Interviewer: The target is a transcriptional regulator from an unclassified Brevibacillus, with this sequence: MFGLGKSRTPLGKFLDQNRIMQKEVEQETKISNPIVTKACNDPNYIPSPSIQKKFLDFVRKKGWKQAKAHDLWPM

The starting minibinder is: MSKEEKIKLFKEKLEKIKKYIKENGVNKEIISDFSDVAVLAIEMKEMGEPSKEEKEAYKEFLKFLEENEKELEKIGKNIDFEDFKKIFQ

Co-folded model of the target and the binder:
């Protein structure tokens, strides 16, 4: 699902820009659909560090090689 | 990045956080630095068993986190600080 509301997070924007479906994120990270959806659409959601690491590994693999937690979850 | 370089960066970020809080108090602007430090620790643990140097740095950060936990909970009430603390134990 692409850009369903006005609140796209940096993760959500990255997926949209690279035409990556949420299902691909779920499959590669093993993170459940509700959590991936929340991470893409809720700017107030800060996942656990373990989940943050999984999202970071994903975006780094997909081309954002230097991504840090502060890039995906800015204050 | 080598494990030694990651340890150096971890210590630098810890000192930044300490200085920031001493000068500005605990506020939302520092939360992402805590996340960076936590992810860095996870990465270092994936590279092998913690060295003595790593264990001392983790102890220092854990003590600092516990000393500021009350203020951190005020600004990050949707953050599970027990998960953060477990990383450094």
């Amino acid at each position: 699902m692409f850009g369903l509301g006005k609140s796209r997070t940096p993760l959500g924007k990255f997926l949209d820009q690279n035409r990556i479906m949420q299902k691909e994120v779920e499959q590669e990270t093993k993170i459940s659909n509700p959590i991936v959806t929340k991470a893409c659409n809720d700017p107030n959601y800060i996942p656990s560090p373990s989940i943050q690491k999984k999202f970071l590994d994903f975006v780094r693999k997909k081309g954002w090689k230097q991504a840090k937690a502060h890039d995906l979850w800015p204050m | 990045m080598s494990k030694e370089e990651k340890i150096k960066l971890f210590k630098e970020k810890l000192e930044k956080i300490k200085k920031y809080i001493k000068e500005n108090g605990v506020n939302k602007e520092i939360i992402s630095d805590f996340s960076d430090v936590a992810v860095l620790a996870i990465e270092m643990k994936e590279m092998g068993e913690p060295s003595k140097e790593e264990k001392e740095a983790y102890k220092e950060f854990l003590k600092f986190l516990e000393e500021n936990e009350k203020e951190l909970e005020k600004i990050g009430k949707n953050i599970d600080f027990e998960d953060f603390k477990k990383i450094f134990q």

Designer: Every structure and outcome here is a computed prediction, and none has been confirmed by experiment.

Interviewer: The first trial is D36N. Binder D36, on helix 2, rests against target H70 and hydrogen-bonds to its side chain and to the backbone of target A69 and H70. Tell me whether the edit affects binding.

Designer: It seems to: predicted binding weakens sharply, so the starting sequence remains the working design. The variant has no reliable pose to read contacts from. Asparagine is about the same size, which suggests that the site needs aspartate's charge or its paired hydrogen-bond acceptors.

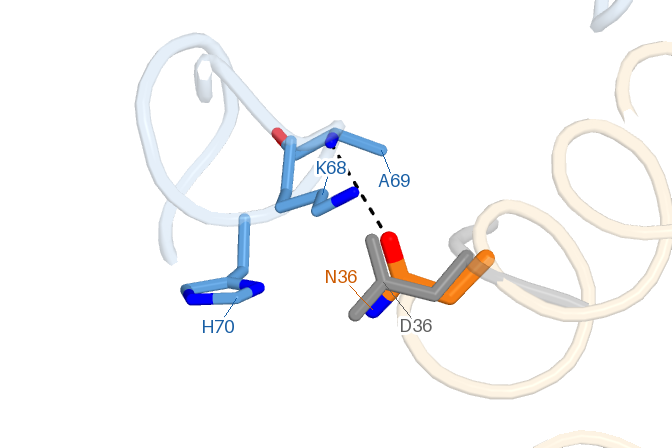
D36N beside target K68, A69 and H70, with the old side chain gray, the new one orange and target residues blue. Dashes in these pictures mark polar contacts in a single prediction; the description keeps to bonds found in a majority of the models.

Interviewer: Binder E29 grazes target M75, and binder N78 hydrogen-bonds to the backbone of target N44. Do the loop edits E29D and N78D together favour binding or disfavour it?

Designer: Neither, the prediction suggests, and the pair is set aside. Binder D29 still grazes target M75, while binder D78 has no lasting contact. Aspartate lacks the amide donor that probably makes that backbone bond.

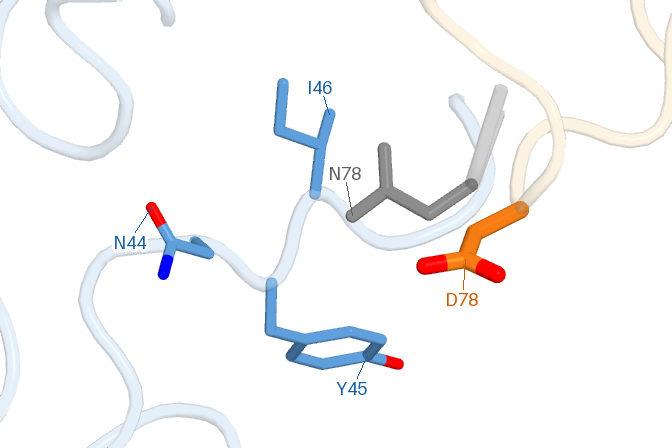
N78D near target N44, Y45 and I46.

Interviewer: True or false: E29D alone, shortening the side chain that brushes target M75, would boost affinity.

Designer: True, predicted affinity goes up, and this becomes the working design. Binder D29 still only brushes target M75, so its own contacts don't explain the gain, though binder D83 now lies against target S48. By comparison, N78D appears to cancel this benefit in the previous trial.

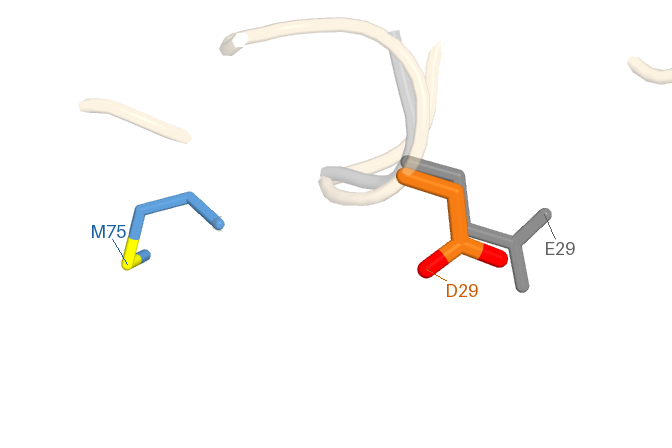
E29D beside target M75.

Interviewer: Binder G76 sits in a loop without a stable target contact. State whether G76D is favourable or unfavourable for binding.

Designer: Unfavourable in the prediction, so glycine stays. Binder D76 skims target I46, and binder D83 gains hydrogen bonds to target S50, but binder I79 and S32 lose their packing against target I46 and P74, respectively. Glycine may allow a loop shape that aspartate disturbs.

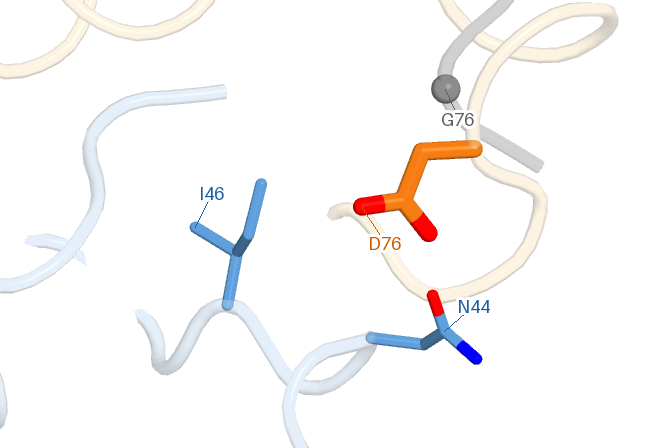
G76D near target N44 and I46.

Interviewer: On binder helix 2, S32 touches target H70 and P74, and S35 hydrogen-bonds to target Q52. Binder K52, on helix 3, has no regular target partner. S32Q, S35L and K52E: good idea or bad idea?

Designer: Good idea, predicted affinity rises, and all three join the working design. Binder Q32 hydrogen-bonds to target Q52 and reaches target H70, W73 and M75, while binder L35 nestles against target P49 and Q52. Binder N78 now touches target Y45, and the backbone of binder D80 bonds to target S48. Binder D36 loses its backbone bonds, and binder V39 leaves target L56. The longer side chains plausibly fill the interface better, but no edit can be credited alone.

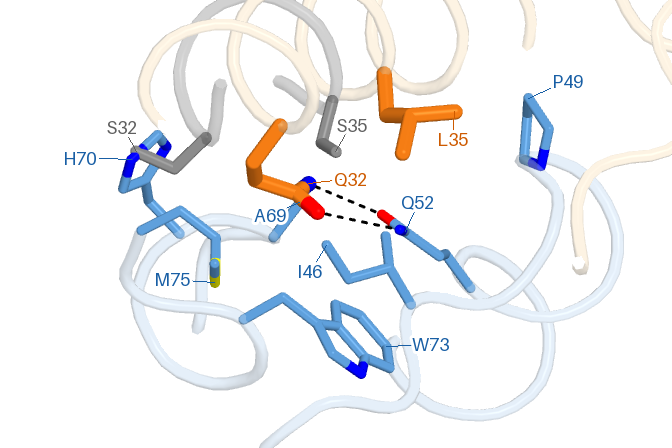
S32Q and S35L among target P49, Q52, H70, W73 and M75.

Interviewer: Binder N27 has no steady target partner, D29 grazes target M75, and F84, on binder helix 4, rests on target P49. Evaluate N27K, D29E and F84Y: better binder, worse binder, or equivalent?

Designer: A far worse binder, as modelled, and none is kept. Binder K27, E29 and Y84 have much the same contacts as their predecessors. Binder V39 gains target P49, but binder N78 and D80 let go of target Y45 and S48. That loosened loop may matter, though this trial can't say which edit is responsible.

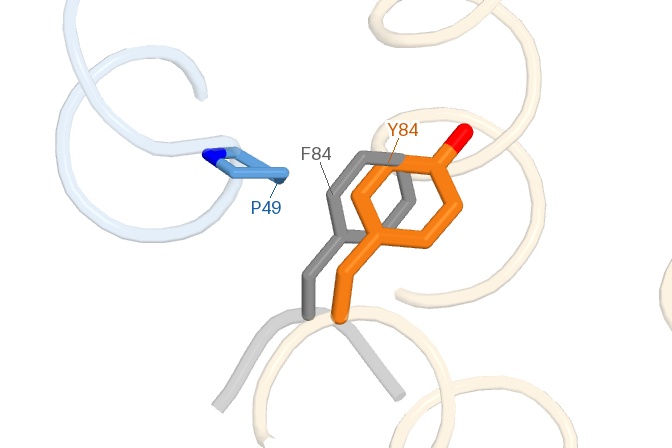
F84Y beside target P49.

Interviewer: Binder Q32 bonds to target Q52 and touches target H70, W73 and M75. Binder E43 lies along target K53 and forms a salt bridge with target R60, while binder I79 skims target I46, P47 and S48. Tell me whether Q32W, E43R and I79V affect binding.

Designer: They seem to: predicted binding weakens greatly, and the working design stands. No dependable pose emerges, so any reason is a guess. Tryptophan could crowd glutamine's site, and arginine would put a positive charge beside target K53 and R60.

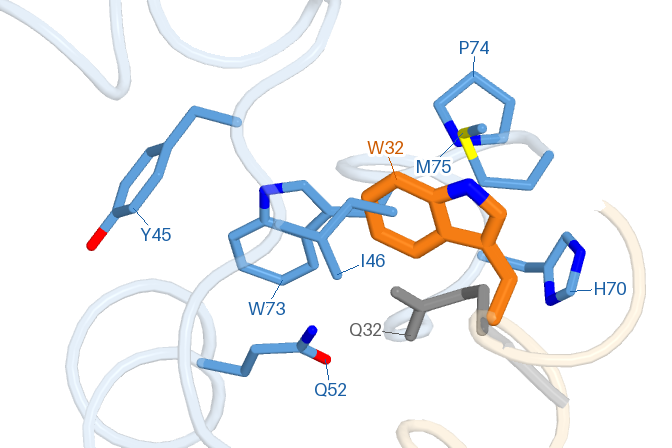
Q32W laid onto the earlier design's pose, near target Q52, H70, W73 and M75.

Interviewer: Binder I75, on helix 3, makes no sustained target contact, and binder F84 sits against target P49. Do I75V and F84Y favour binding or disfavour it?

Designer: They strongly disfavour it in the prediction, and both are dropped. Binder V75 stays off the target and Y84 still meets target P49, but binder N78 and D80 again lose target Y45 and S48. Suspicion falls on F84Y, the edit shared by both trials with those losses.

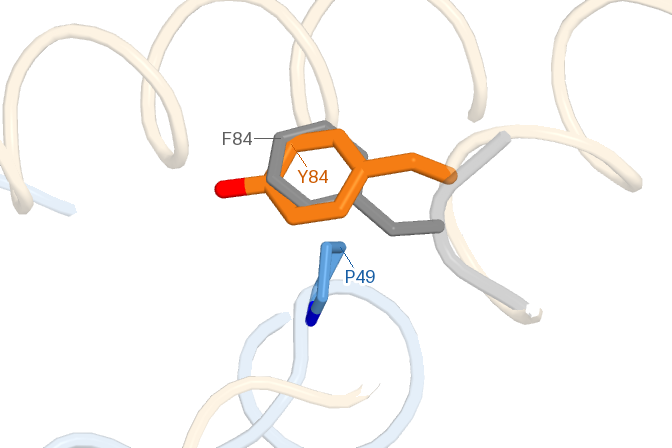
F84Y with target P49.

Interviewer: True or false: F84Y by itself, adding a hydroxyl to the ring against target P49, would boost affinity.

Designer: False; predicted affinity goes down steeply, so phenylalanine stays. The ring still touches target P49, as binder V39 now does, but binder D80 loses its backbone bond to target S48. This edit alone is enough for a large loss. I infer that the hydroxyl's bulk or polarity fits poorly here.

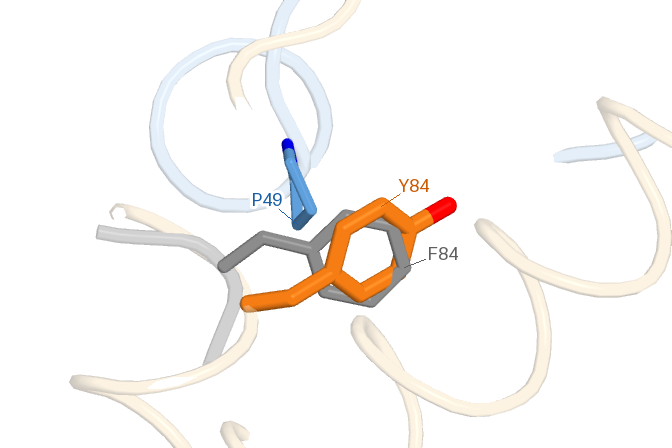
The single edit F84Y next to target P49.

Interviewer: With binder D29 brushing target M75 and binder F84 on target P49, state whether D29E plus F84Y is favourable or unfavourable.

Designer: Very unfavourable, as computed, and neither is carried forward. Both positions keep their contacts and binder V39 gains target P49, but the binder's loop loses target Y45 and S48. Tyrosine could account for the drop, so the share due to D29E is unclear.

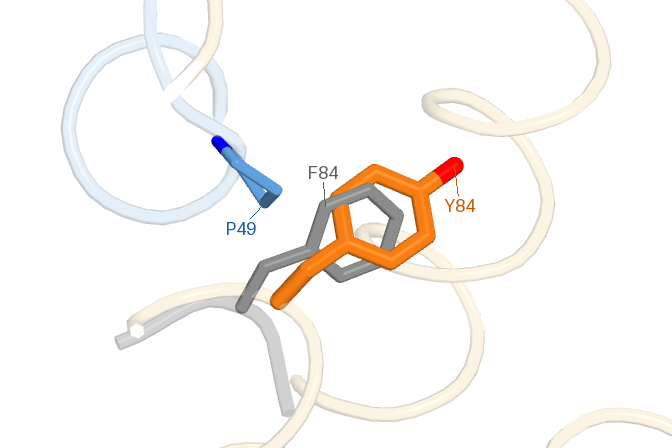
F84Y and the neighbouring target P49.

Interviewer: Binder I31, on helix 2, lightly touches target I46. I31L together with F84Y at the target P49 contact: good idea or bad idea?

Designer: Bad idea; predicted binding drops a long way, and the working design is unchanged. Binder Y84 keeps target P49 and now hydrogen-bonds to target Q52. Binder L31 meets target M75, and binder D36 regains the backbone of target A69. However, binder Q32 loses its bond to target Q52 and its contact with target W73, while binder L35 trades target P49 for W73 and M75. Finding the hydroxyl a partner doesn't rescue tyrosine, perhaps because it displaces better contacts.

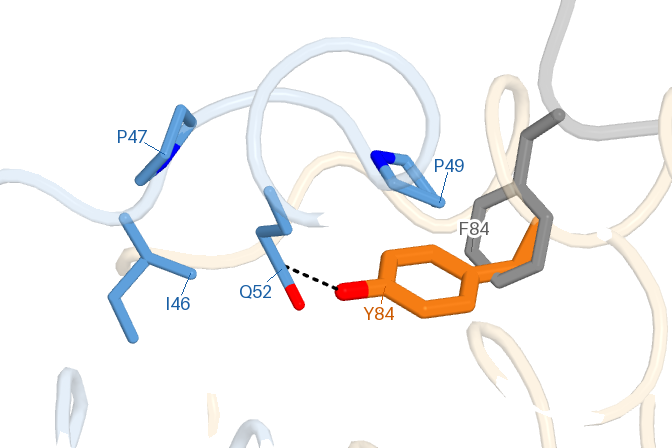
F84Y among target I46, P47, P49 and Q52.

Interviewer: Binder I42 lies against target P49 and K53, and binder E43 touches target K53 and pairs with target R60. Evaluate I42T and E43T: better, worse, or equivalent?

Designer: A much worse binder in the prediction, so both are discarded. The threonines touch target K53 but reach neither P49 nor R60. The pose shifts: binder I31 gains target M75 and binder D36 recovers its backbone bonds, while binder Q32 loses its links to target Q52 and W73, and binder L35 leaves target P49. Threonine probably supplies too little nonpolar surface at one position and lacks the charge at the other, though the effects aren't separated.

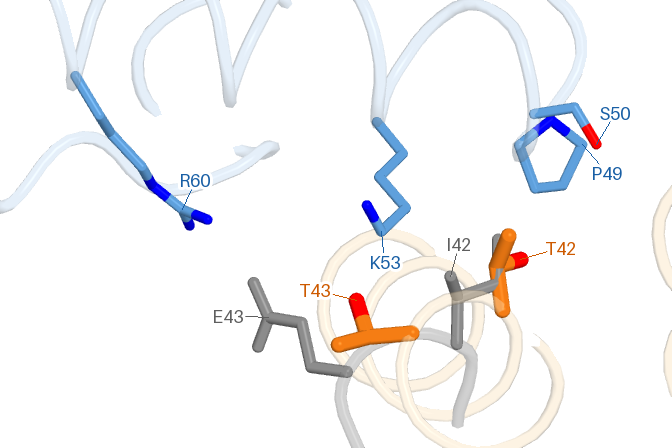
I42T and E43T near target P49, S50, K53 and R60.

Interviewer: Binder E54, on helix 3, has no persistent target contact, and binder N78 now leans on target Y45. Tell me whether E54D and N78D affect binding.

Designer: They seem to: predicted binding improves, and both enter the working design. Binder D78 keeps target Y45 and adds a salt bridge with target K38, while binder D54 stays off the interface. The bridge is a plausible cause, although E54D may contribute. N78D forms no such bridge in its earlier trial, so its value may depend on how the intervening edits position the loop.

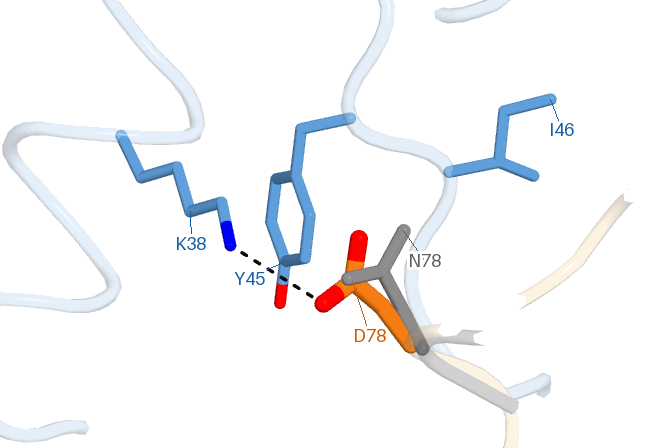
N78D with target K38, Y45 and I46.

Interviewer: Binder Q32 spans target Q52, H70, W73 and M75, and binder D36 touches and hydrogen-bonds to target H70. Do Q32S and D36L favour binding or disfavour it?

Designer: They are predicted to disfavour it heavily, and neither is kept. The binder's placement is too uncertain to give contacts. Serine is tolerated in the starting design, so I suspect leucine, whose side chain can't hydrogen-bond to target H70, but both edits could cost something.

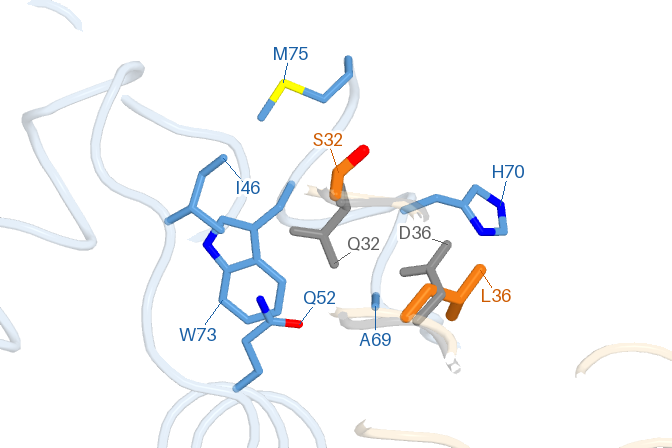
Q32S and D36L near target Q52, A69, H70, W73 and M75.

Interviewer: Binder D36 bonds to target H70, binder D78 engages target K38 and Y45, and the backbone of binder D80 bonds to target S48. True or false: D36S, D78G and D80K would boost affinity.

Designer: False; computed affinity falls sharply, and the aspartates stay. Binder S36 still bonds to target H70, as binder K13 and D33 now do, and binder L35 gains target I46. But binder G78 and K80 have no lasting hold on the target. The added contacts apparently can't make up for the lost loop contacts and acidic groups.

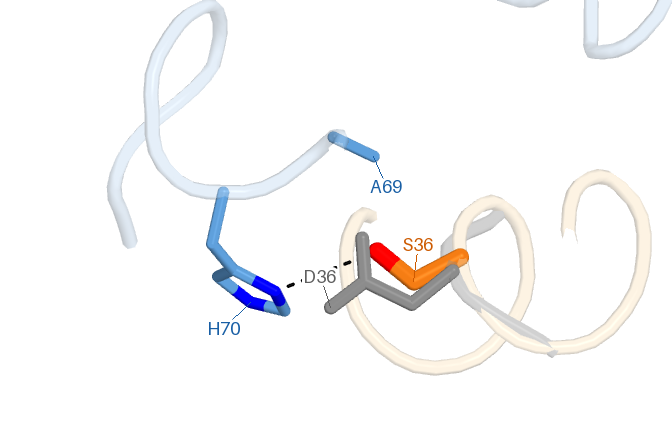
D36S beside target A69 and H70.

Interviewer: Binder E43 runs along target K53 and forms a salt bridge with target R60. State whether E43M is favourable or unfavourable.

Designer: Unfavourable, as modelled, so glutamate remains. Methionine preserves the packing against target K53 but loses the bridge. With only one edit involved, this suggests that the negative charge matters beyond the side chain's length.

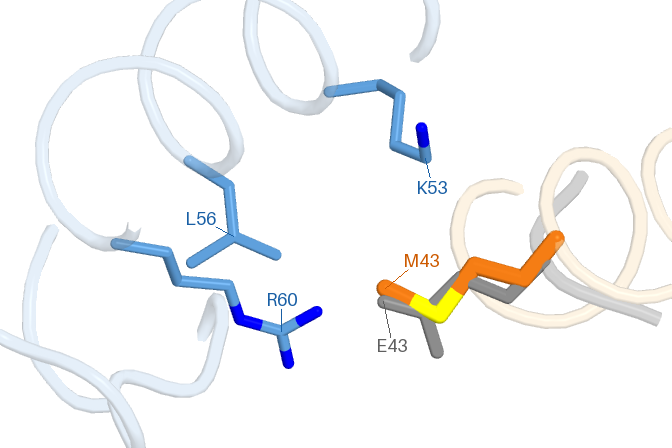
E43M near target K53, L56 and R60.

Interviewer: Binder K28 hydrogen-bonds to target N44 and touches target M75, binder V39 rests on target P49, and binder D78 holds target K38 and Y45. K28R, V39I and D78Y: good idea or bad idea?

Designer: Bad idea; predicted binding drops greatly, and none is adopted. Binder R28 keeps only target M75, binder I39 moves to target Q52 and L56, and binder Y78 merely grazes target I46. Binder I31 gains packing against target I46, but binder D80 loses target S48. The lost polar links probably outweigh the new packing, though no single edit can be blamed.

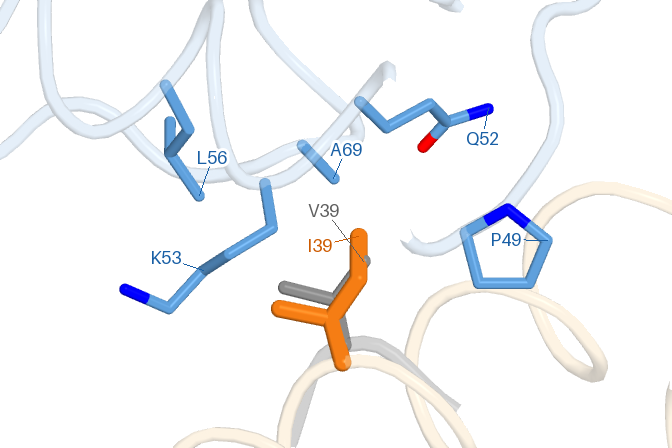
V39I among target P49, Q52, K53, L56 and A69.

Interviewer: Which design is best overall?

Designer: The working design carrying E29D, S32Q, S35L, K52E, E54D and N78D. It is predicted to bind far better than the start, with a confidently modelled interface. Its sequence is: MSKEEKIKLFKEKLEKIKKYIKENGVNKDIIQDFLDVAVLAIEMKEMGEPSEEDKEAYKEFLKFLEENEKELEKIGKDIDFEDFKKIFQ

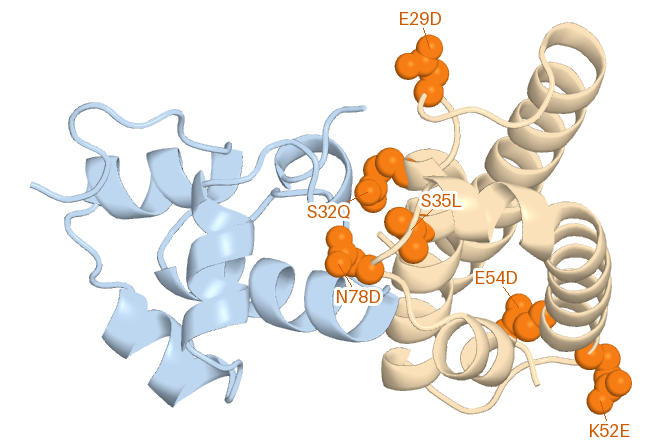
The final complex, with the target pale blue, the binder pale orange and side chains that differ from the start as orange spheres.

Interviewer: What does this target want from a binder?

Designer: The predictions favour a nonpolar cluster around target P49, made of binder L35, A38, V39, I42, F84 and I87. Beside it, they favour a long polar side chain such as binder Q32, which bonds to target Q52 while lying against target H70, W73 and M75.

Around that core, they favour acids: binder D36 at target H70, binder E43 at target R60 and, in the final setting, binder D78 at target K38. Binder E46 also pairs with target K53, although it sits near the like-charged target D57 and is never varied. In the loops, binder K28 bonds to target N44, the backbone of binder D80 bonds to target S48, and aspartate is preferred to glutamate at binder position 29.

They argue most directly against asparagine at binder position 36 and tyrosine at 84, and less strongly against methionine at 43 and aspartate at 76. Threonines at binder positions 42 and 43 together also fare badly. Even an edit as small as an added hydroxyl can cost much of the predicted binding.